# Redesigning an antibody Fv against a bacterial HTH cro/C1-type domain-containing protein

Target (residues unprefixed): MKTKEVISELRKEYGLSQDELAEKVYVTRQAVSRWETGETIPNIETLKLLSKLFDVSINTLLGSPRKLICQCCGMPLDDSITSKEENGMFNEDYCKWCYHEGKFRYSNKEDLISYCSEHMADENWSSEQVRTYMEKLLPTLKHWK

Starting Fv (heavy H: and light L:, each numbered sequentially): VH: EVQLQESGPSLVKPSQTLSLTCSVTGDSVTSDAWSWIRKFPGNKLEYMGYIAIDGRTIYHPSLKSRISITRDTSKNQYYLQLNSVTTEDTATYYCARLDMDYWGQGTSVTVSS VL: DIVLTQSPATLSVTPGDSVSLSCRASQSVENSLHWYQQKSHESPRLLIKYASELESGIPSRFSGSGSGTDFTLSINSVETEDFGMYFCQQGYDVLYTFGGGTKLEIK

Structure prediction before any mutation:
Amino acid sequence: MKTKEVISELRKEYGLSQDELAEKVYVTRQAVSRWETGETIPNIETLKLLSKLFDVSINTLLGSPRKLICQCCGMPLDDSITSKEENGMFNEDYCKWCYHEGKFRYSNKEDLISYCSEHMADENWSSEQVRTYMEKLLPTLKHWK
Amino acid sequence: EVQLQESGPSLVKPSQTLSLTCSVTGDSVTSDAWSWIRKFPGNKLEYMGYIAIDGRTIYHPSLKSRISITRDTSKNQYYLQLNSVTTEDTATYYCARLDMDYWGQGTSVTVSS
Amino acid sequence: DIVLTQSPATLSVTPGDSVSLSCRASQSVENSLHWYQQKSHESPRLLIKYASELESGIPSRFSGSGSGTDFTLSINSVETEDFGMYFCQQGYDVLYTFGGGTKLEIK
């Protein structure tokens, strides 16, 4: 779904006219109209306001152009599991279980690997297979580099 | 899967209030926005209005003095109330999610003495 | 309010024919125009959103085009299950309206 459609649908879901949205994010109605036709995309400061107003990530506002993964545990991210900073802004680098308001749950790889090996194993994945996978994955992620 | 089902009386007398219920499953009435639409004899559709995620309501201007849309989160239902009905309000009434990708089956309402 | 005028009111065709249905808005609705099908005794079904985006599960013989004030729904090679009512609907702002409908019927 494109940015223009995401903004239009969220605005309507919140029952806001283009004028009312413009007031809330400090732009003109014409600016909102241009976003919703696809003529322009909001600048980064406006995207931050929209993200907070609608409780959606900036990646979602941009039509989800990137397939985000948690840079701590490798979990695919959507808005329901993406972490937030204390001010309510999404941190698109981490899931909510690995990162919460400036603090990481796992300070070393072994703690995370042990947890995942114990809790993510099932009939298709043994604890040892999970461990081997995680040992290869984690060094490629931002948090562990 | 999202499912919607209308319920309410099939016959209402002129000057009374029409009250309809939409029961929603597969989605929450507070996480999306929800509409009422009606179809008149002669196949004309009218968008009546909707209740937004935050509970504010948007109504068609011709109905604004007579219409009320509300919701009950504990029952996962939303409601239409249309006051002072006339025979011109005879229609099939539909509930639908705001995007109109999911519709109820519709309920036929006749306004007659 | 934004008035949508659909034409023709009725279109009689033989299965296999290709057809175009028109919707004209009283003012620009940009690309915020959507198309619905309604068969007898059924609820409306969304076909096309945002003028040209085919809804999931809708056959590819349906397509939409247009922007601003003039919009077209096209059906390539009409099938027997396609007969029924077709409505356009604008969602430009928060006050939505429907067109008067086009009845697609067997000749």

All structures and binding outcomes here were computed, not measured.

## Round 1

Change: L:glutamate 53 to asparagine and L:aspartate 93 to threonine. Predicted hold on the target: looser than the starting design's.

L:Glu53 in CDR-L2 had sat near the like-charged Glu5. L:Asp93 in CDR-L3 had salt-bridged Arg11, packed against Ser17 and hydrogen-bonded to Gln18's backbone. Losing that salt bridge may have outweighed any relief of repulsion, but no reliable pose emerged.

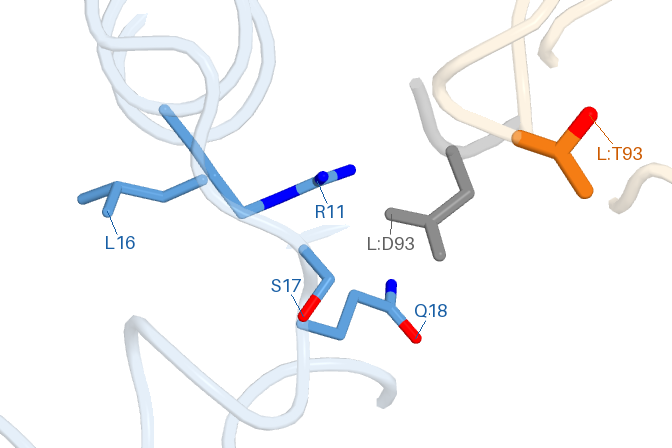
L:aspartate 93 to threonine overlaid on the earlier pose near Arg11, Ser17 and Gln18, with the old side chain gray, the new orange and target residues blue. In every panel, a dashed line is a polar contact in that particular model; the text follows the consensus of the predictions, so the two can differ.

## Round 2

After L:glycine 91 to serine and L:valine 94 to arginine, predicted affinity decreased relative to the current lead, still the starting design.

In CDR-L3, L:Gly91 had hydrogen-bonded to Lys12 through its backbone, while L:Val94 grazed Arg11 and Gly15 through Ser17. A side chain at L:91 might have crowded Lys12, though the variant's placement was too uncertain to tell.

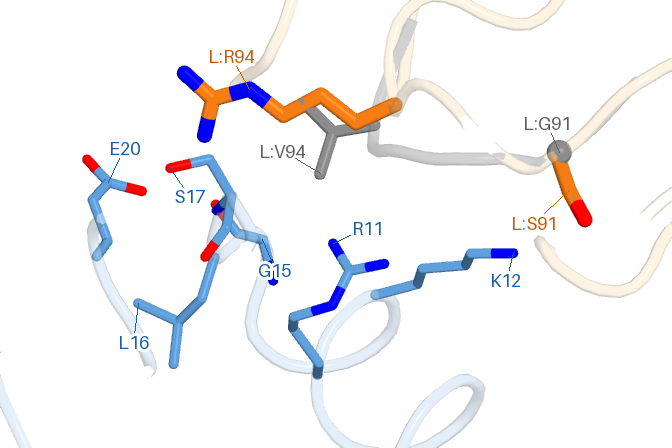
L:glycine 91 to serine and L:valine 94 to arginine overlaid on the earlier pose near Lys12, Gly15 and Glu20.

## Round 3

Introduced together, L:asparagine 31 to glycine and L:serine 32 to glutamate were a predicted improvement for binding.

In CDR-L1, L:Gly31 gave up a faint contact with Lys4. Where serine had only brushed Lys12, the longer, negatively charged L:Glu32 salt-bridged it and hydrogen-bonded to Ser8. These bonds plausibly outweighed the nearby like charge of Glu36, although neither replacement was tested alone. Both entered the current lead.

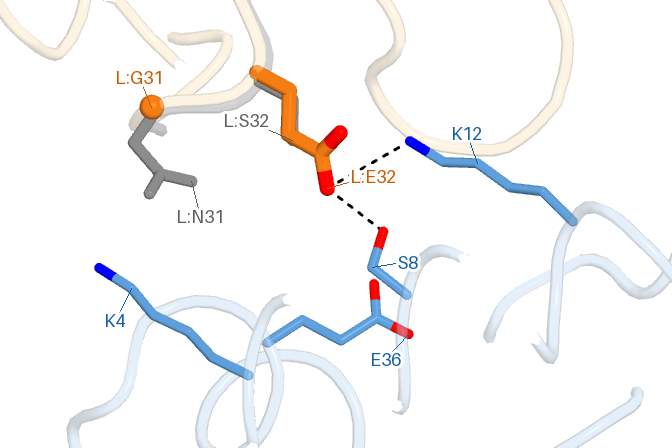
L:asparagine 31 to glycine and L:serine 32 to glutamate, with Lys4, Ser8, Lys12 and Glu36.

## Round 4

The variant with L:glutamate 30 to aspartate and L:valine 94 to arginine was predicted to be a far worse binder than the current lead.

L:Glu30 in CDR-L1 had rested against Thr37, and L:Val94 had only skimmed the target. No dependable pose was found, and these modest contacts did not explain the drop.

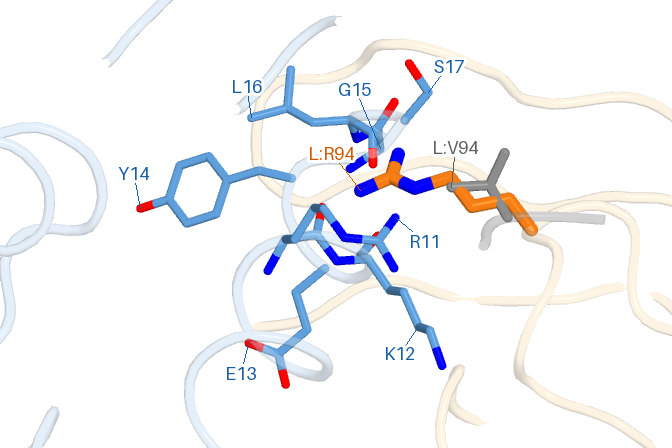
L:valine 94 to arginine overlaid on the earlier pose near Arg11 and Gly15 through Ser17.

## Round 5

H:isoleucine 53 to valine with H:leucine 98 to phenylalanine likely made a much looser binder than the current lead, by prediction.

H:Ile53 in CDR-H2 had packed against Glu13 and Tyr14, with a backbone-to-backbone hydrogen bond to Glu13. H:Leu98 in CDR-H3 had lain against Lys12 and Glu13. Shrinking one side chain and enlarging the other may have spoiled the fit, but the complex could not be modelled confidently.

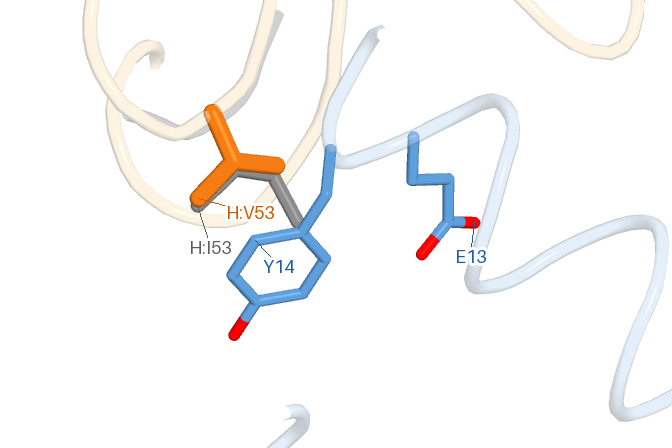
H:isoleucine 53 to valine overlaid on the earlier pose near Glu13 and Tyr14.

## Round 6

Bottom line on L:glutamate 53 to threonine and L:valine 94 to isoleucine: much poorer predicted binding.

Threonine removed a negative charge near Glu5, and isoleucine slightly enlarged a side chain at the edge of the Gly15 loop. Both looked mild, yet no trustworthy pose resulted, and the old contacts offered no explanation.

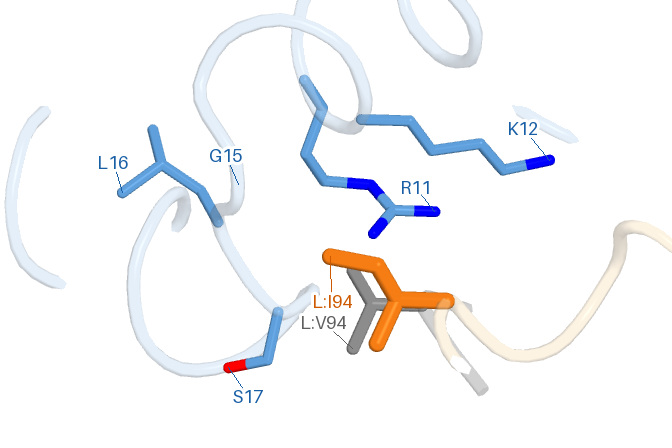
L:valine 94 to isoleucine overlaid on the earlier pose near Arg11 and Gly15 through Ser17.

## Round 7

Change: H:isoleucine 53 to proline and L:tyrosine 96 to aspartate. Predicted hold on the target: far looser.

Proline lacks an amide hydrogen and constrains the backbone, which could have disturbed the hydrogen bond to Glu13. Aspartate removed the CDR-L3 ring that had leaned on Lys12. With no settled pose, either remained a suspect.

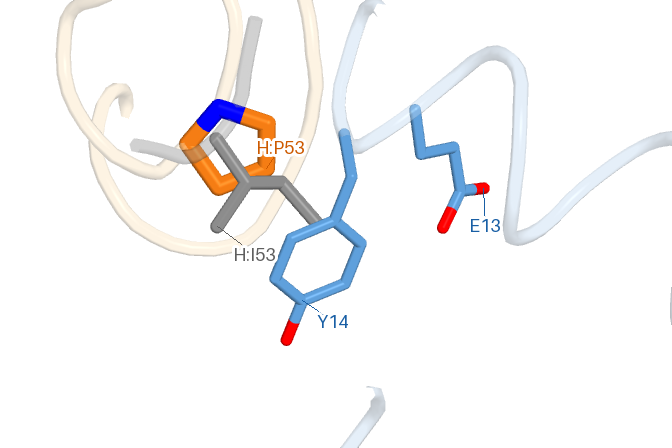
H:isoleucine 53 to proline overlaid on the earlier pose near Glu13 and Tyr14.

## Round 8

Following H:isoleucine 53 to aspartate and L:tyrosine 50 to arginine, predicted affinity fell sharply against the current lead.

L:Tyr50 in CDR-L2 had packed against Glu5 and Glu9 and hydrogen-bonded to Glu9. Arginine suited their charge but lacked the ring, while H:Asp53 would have put an acid beside Glu13. The binding geometry was unresolved.

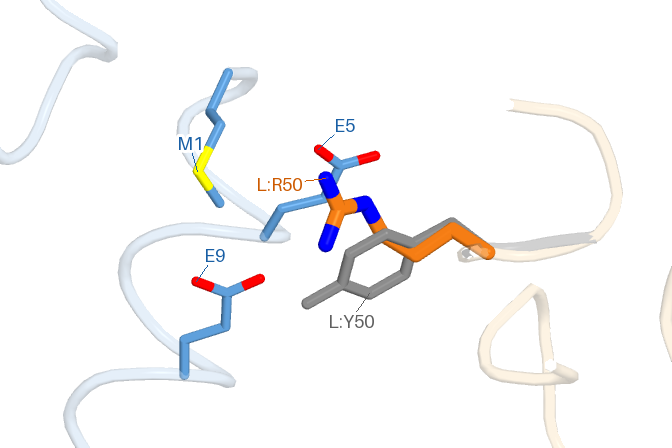
L:tyrosine 50 to arginine overlaid on the earlier pose near Glu5 and Glu9.

## Round 9

In this binder, L:tyrosine 50 to valine plus L:tyrosine 96 to glutamate was a major predicted setback for binding.

Valine could not supply the hydrogen bond to Glu9. Glutamate might have paired with Lys12, but that lysine already had L:Glu32. No credible pose emerged, perhaps because both rings were lost.

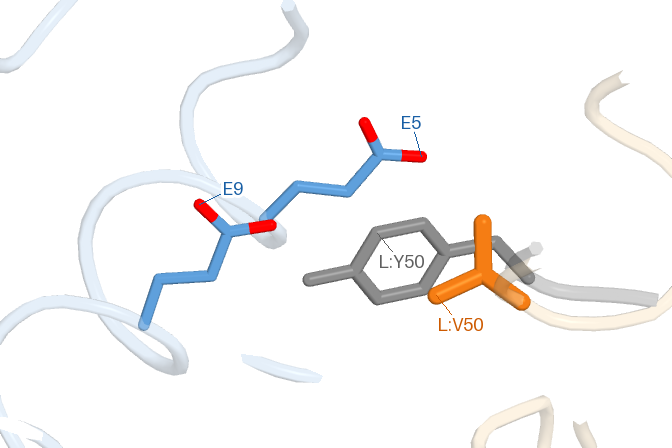
L:tyrosine 50 to valine overlaid on the earlier pose near Glu5 and Glu9.

## Round 10

Carrying H:isoleucine 53 to leucine and L:glutamate 53 to threonine, the next variant was computed to bind far worse than the current lead.

Its placement was uncertain. Leucine kept the hydrophobicity but moved the branch point, so shape may have mattered against Glu13 and Tyr14. However, L:Thr53 had also featured in round 6 and could have been responsible.

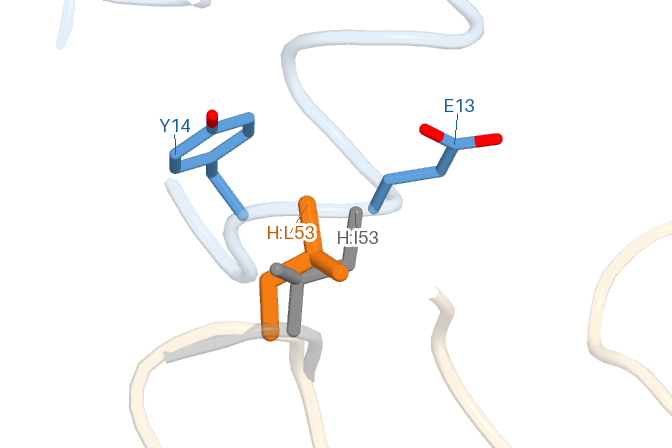
H:isoleucine 53 to leucine, with Glu13 and Tyr14.

## Round 11

H:tyrosine 50 to leucine with L:tyrosine 92 to asparagine was expected to loosen binding greatly relative to the current lead.

H:Tyr50 in CDR-H2 had hydrogen-bonded to Lys12's backbone and packed against Lys12 and Gly15. L:Tyr92 in CDR-L3 had merely grazed Lys12, Gln18, Arg29 and Ser33. Losing the H:Tyr50 hydroxyl seemed the likelier cost, though no firm pose supported this.

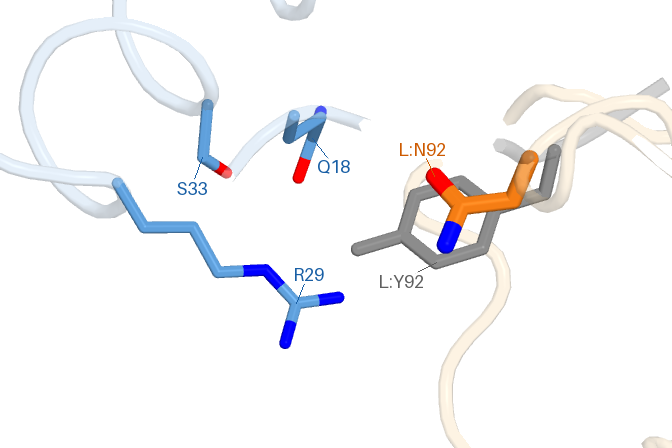
L:tyrosine 92 to asparagine, with Gln18, Arg29 and Ser33.

## Round 12

Bottom line on H:aspartate 32 to glycine and L:valine 94 to arginine: improved predicted binding.

H:Gly32 in CDR-H1 made no lasting contact but removed a negative charge near Glu13. Unlike the lightly touching valine, L:Arg94 lay along Gly15, Leu16 and Ser17, hydrogen-bonded to Gly15's backbone and salt-bridged Glu20. Meanwhile, H:Tyr50 lost its packing on Gly15, and L:Asp93 lost its Ser17 and Gln18 contacts.

The same arginine had appeared in rounds 2 and 4, so its value apparently depended on the accompanying replacements. This pair joined the current lead.

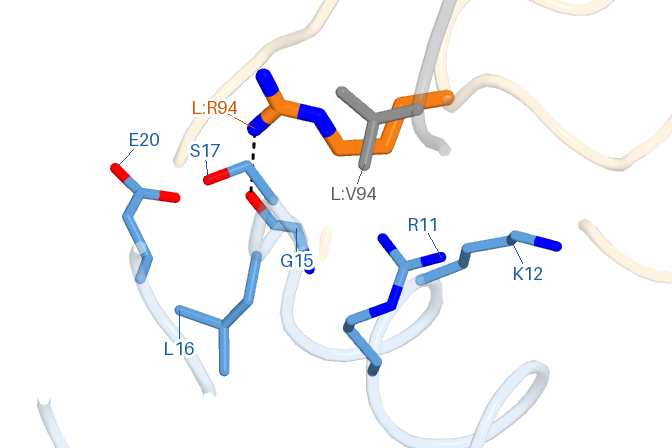
L:valine 94 to arginine, with Gly15, Leu16, Ser17 and Glu20.

## Round 13

Change: L:glutamate 30 to aspartate and L:alanine 51 to valine. Predicted hold on the target: tighter.

L:Glu30 by now only brushed Thr37, whereas the shorter L:Asp30 packed against it. L:51 in CDR-L2 made no consistent target contact before or after, so any contribution was presumably indirect. Round 4 had included the same aspartate, again suggesting that context mattered. Both replacements were kept.

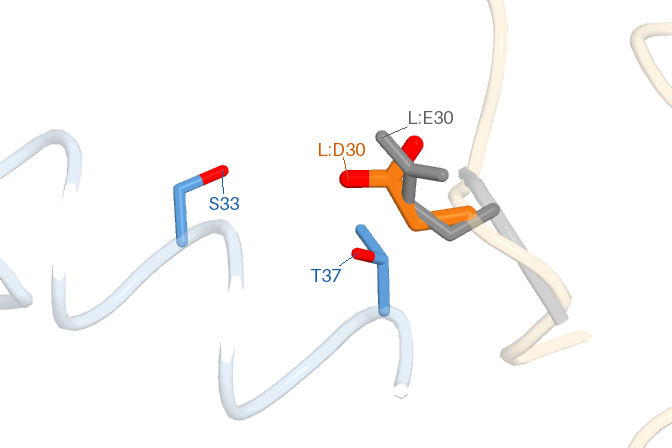
L:glutamate 30 to aspartate, with Ser33 and Thr37.

## Round 14

With H:aspartate 54 to lysine and L:glycine 91 to serine, predicted affinity dropped far below the current lead's.

The binder adopted a different pose. H:Asp54 in CDR-H2 had skimmed Tyr14, whereas H:Lys54 packed against Asp78 and made a backbone hydrogen bond to it. L:Ser91 only grazed Trp97, with the bond to Lys12 gone. These new contacts apparently could not replace the old site.

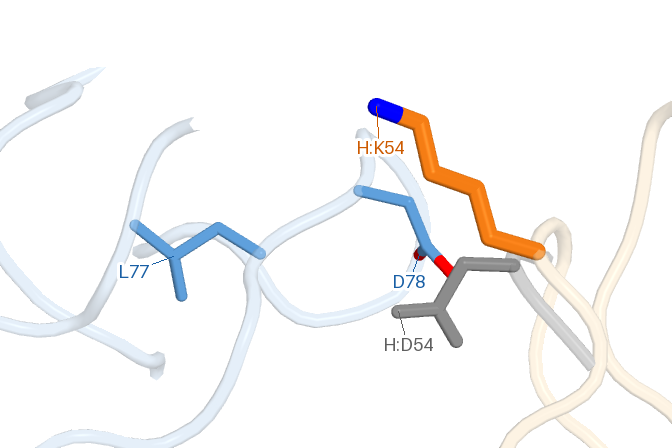
H:aspartate 54 to lysine near Leu77 and Asp78, with the old binder overlaid on the new pose.

## Round 15

Made together, H:aspartate 54 to lysine and L:tyrosine 96 to glycine were a large setback for predicted binding.

Lysine reversed a charge near Tyr14, and glycine stripped away the ring against Lys12. No convincing pose formed, and since H:Lys54 had also featured in round 14, the ring's loss could not be singled out.

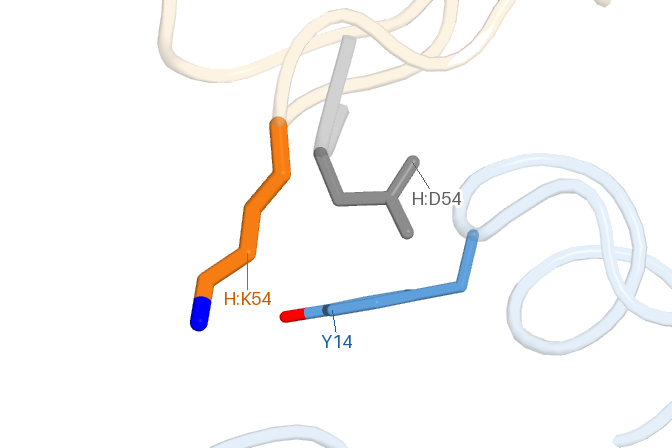
H:aspartate 54 to lysine overlaid on the earlier pose near Tyr14.

## Round 16

The H:tyrosine 50 to glutamine and L:glycine 91 to aspartate variant was modelled as a far worse binder than the current lead.

Both original residues had hydrogen-bonded to Lys12. In the altered pose, H:Gln50 had no stable contact, while L:Asp91 salt-bridged Lys96 and made a backbone hydrogen bond to Trp97. That new salt bridge seemed poor compensation for releasing Lys12.

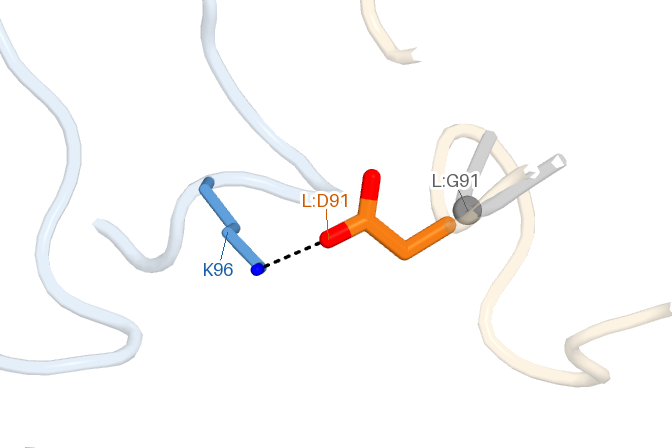
L:glycine 91 to aspartate near Lys96, with the old binder overlaid on the new pose.

## Round 17

H:tyrosine 50 to aspartate with L:tyrosine 96 to alanine likely made the binder much looser than the current lead, according to the prediction.

Both rings had packed against Lys12. Short side chains probably could not cover the lysine or reach its backbone, though no reliable pose showed this.

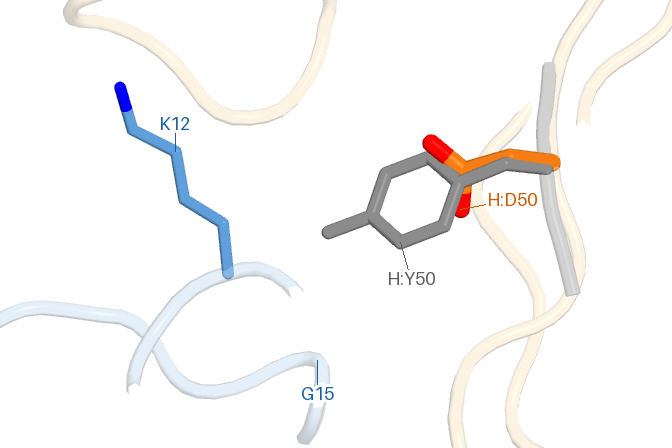
H:tyrosine 50 to aspartate overlaid on the earlier pose near Lys12 and Gly15.

## The resulting design and what the predictions favored

The best design came from round 13 and carried H:Gly32, L:Asp30, L:Gly31, L:Glu32, L:Val51 and L:Arg94. Its predicted binding was far better than the start's, with a moderately confident interface.

Final sequence: VH: EVQLQESGPSLVKPSQTLSLTCSVTGDSVTSGAWSWIRKFPGNKLEYMGYIAIDGRTIYHPSLKSRISITRDTSKNQYYLQLNSVTTEDTATYYCARLDMDYWGQGTSVTVSS VL: DIVLTQSPATLSVTPGDSVSLSCRASQSVDGELHWYQQKSHESPRLLIKYVSELESGIPSRFSGSGSGTDFTLSINSVETEDFGMYFCQQGYDRLYTFGGGTKLEIK

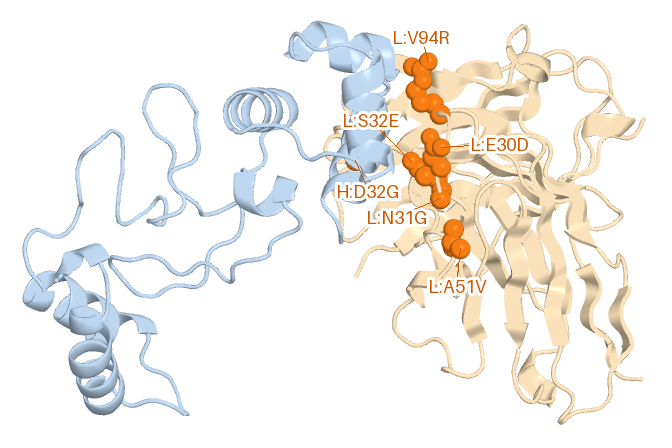
The whole final complex, with the target pale blue, the binder pale orange and side chains differing from the start as orange spheres.

The predictions favored enclosing Lys12 with tyrosines at H:50 and L:96, leucine at H:98, glycine at L:91 and an acid at L:32. They favored hydrophobic packing on Glu13 and Tyr14 from H:Ala33, H:Ala52 and H:Ile53, and tyrosine at L:50 against Glu5 and Glu9. Arginines at H:56 and L:94 suited Gly15's backbone and Glu20, while L:Asp30 met Thr37.

Because replacements came in pairs, individual credit remained an inference. The predictions argued against an acid at H:32 beside Glu13, removing the contacting tyrosines, replacing H:Ile53, adding a side chain at L:91 or placing lysine at H:54. Not every like charge invited removal: each variant that neutralized L:Glu53 was predicted to bind worse.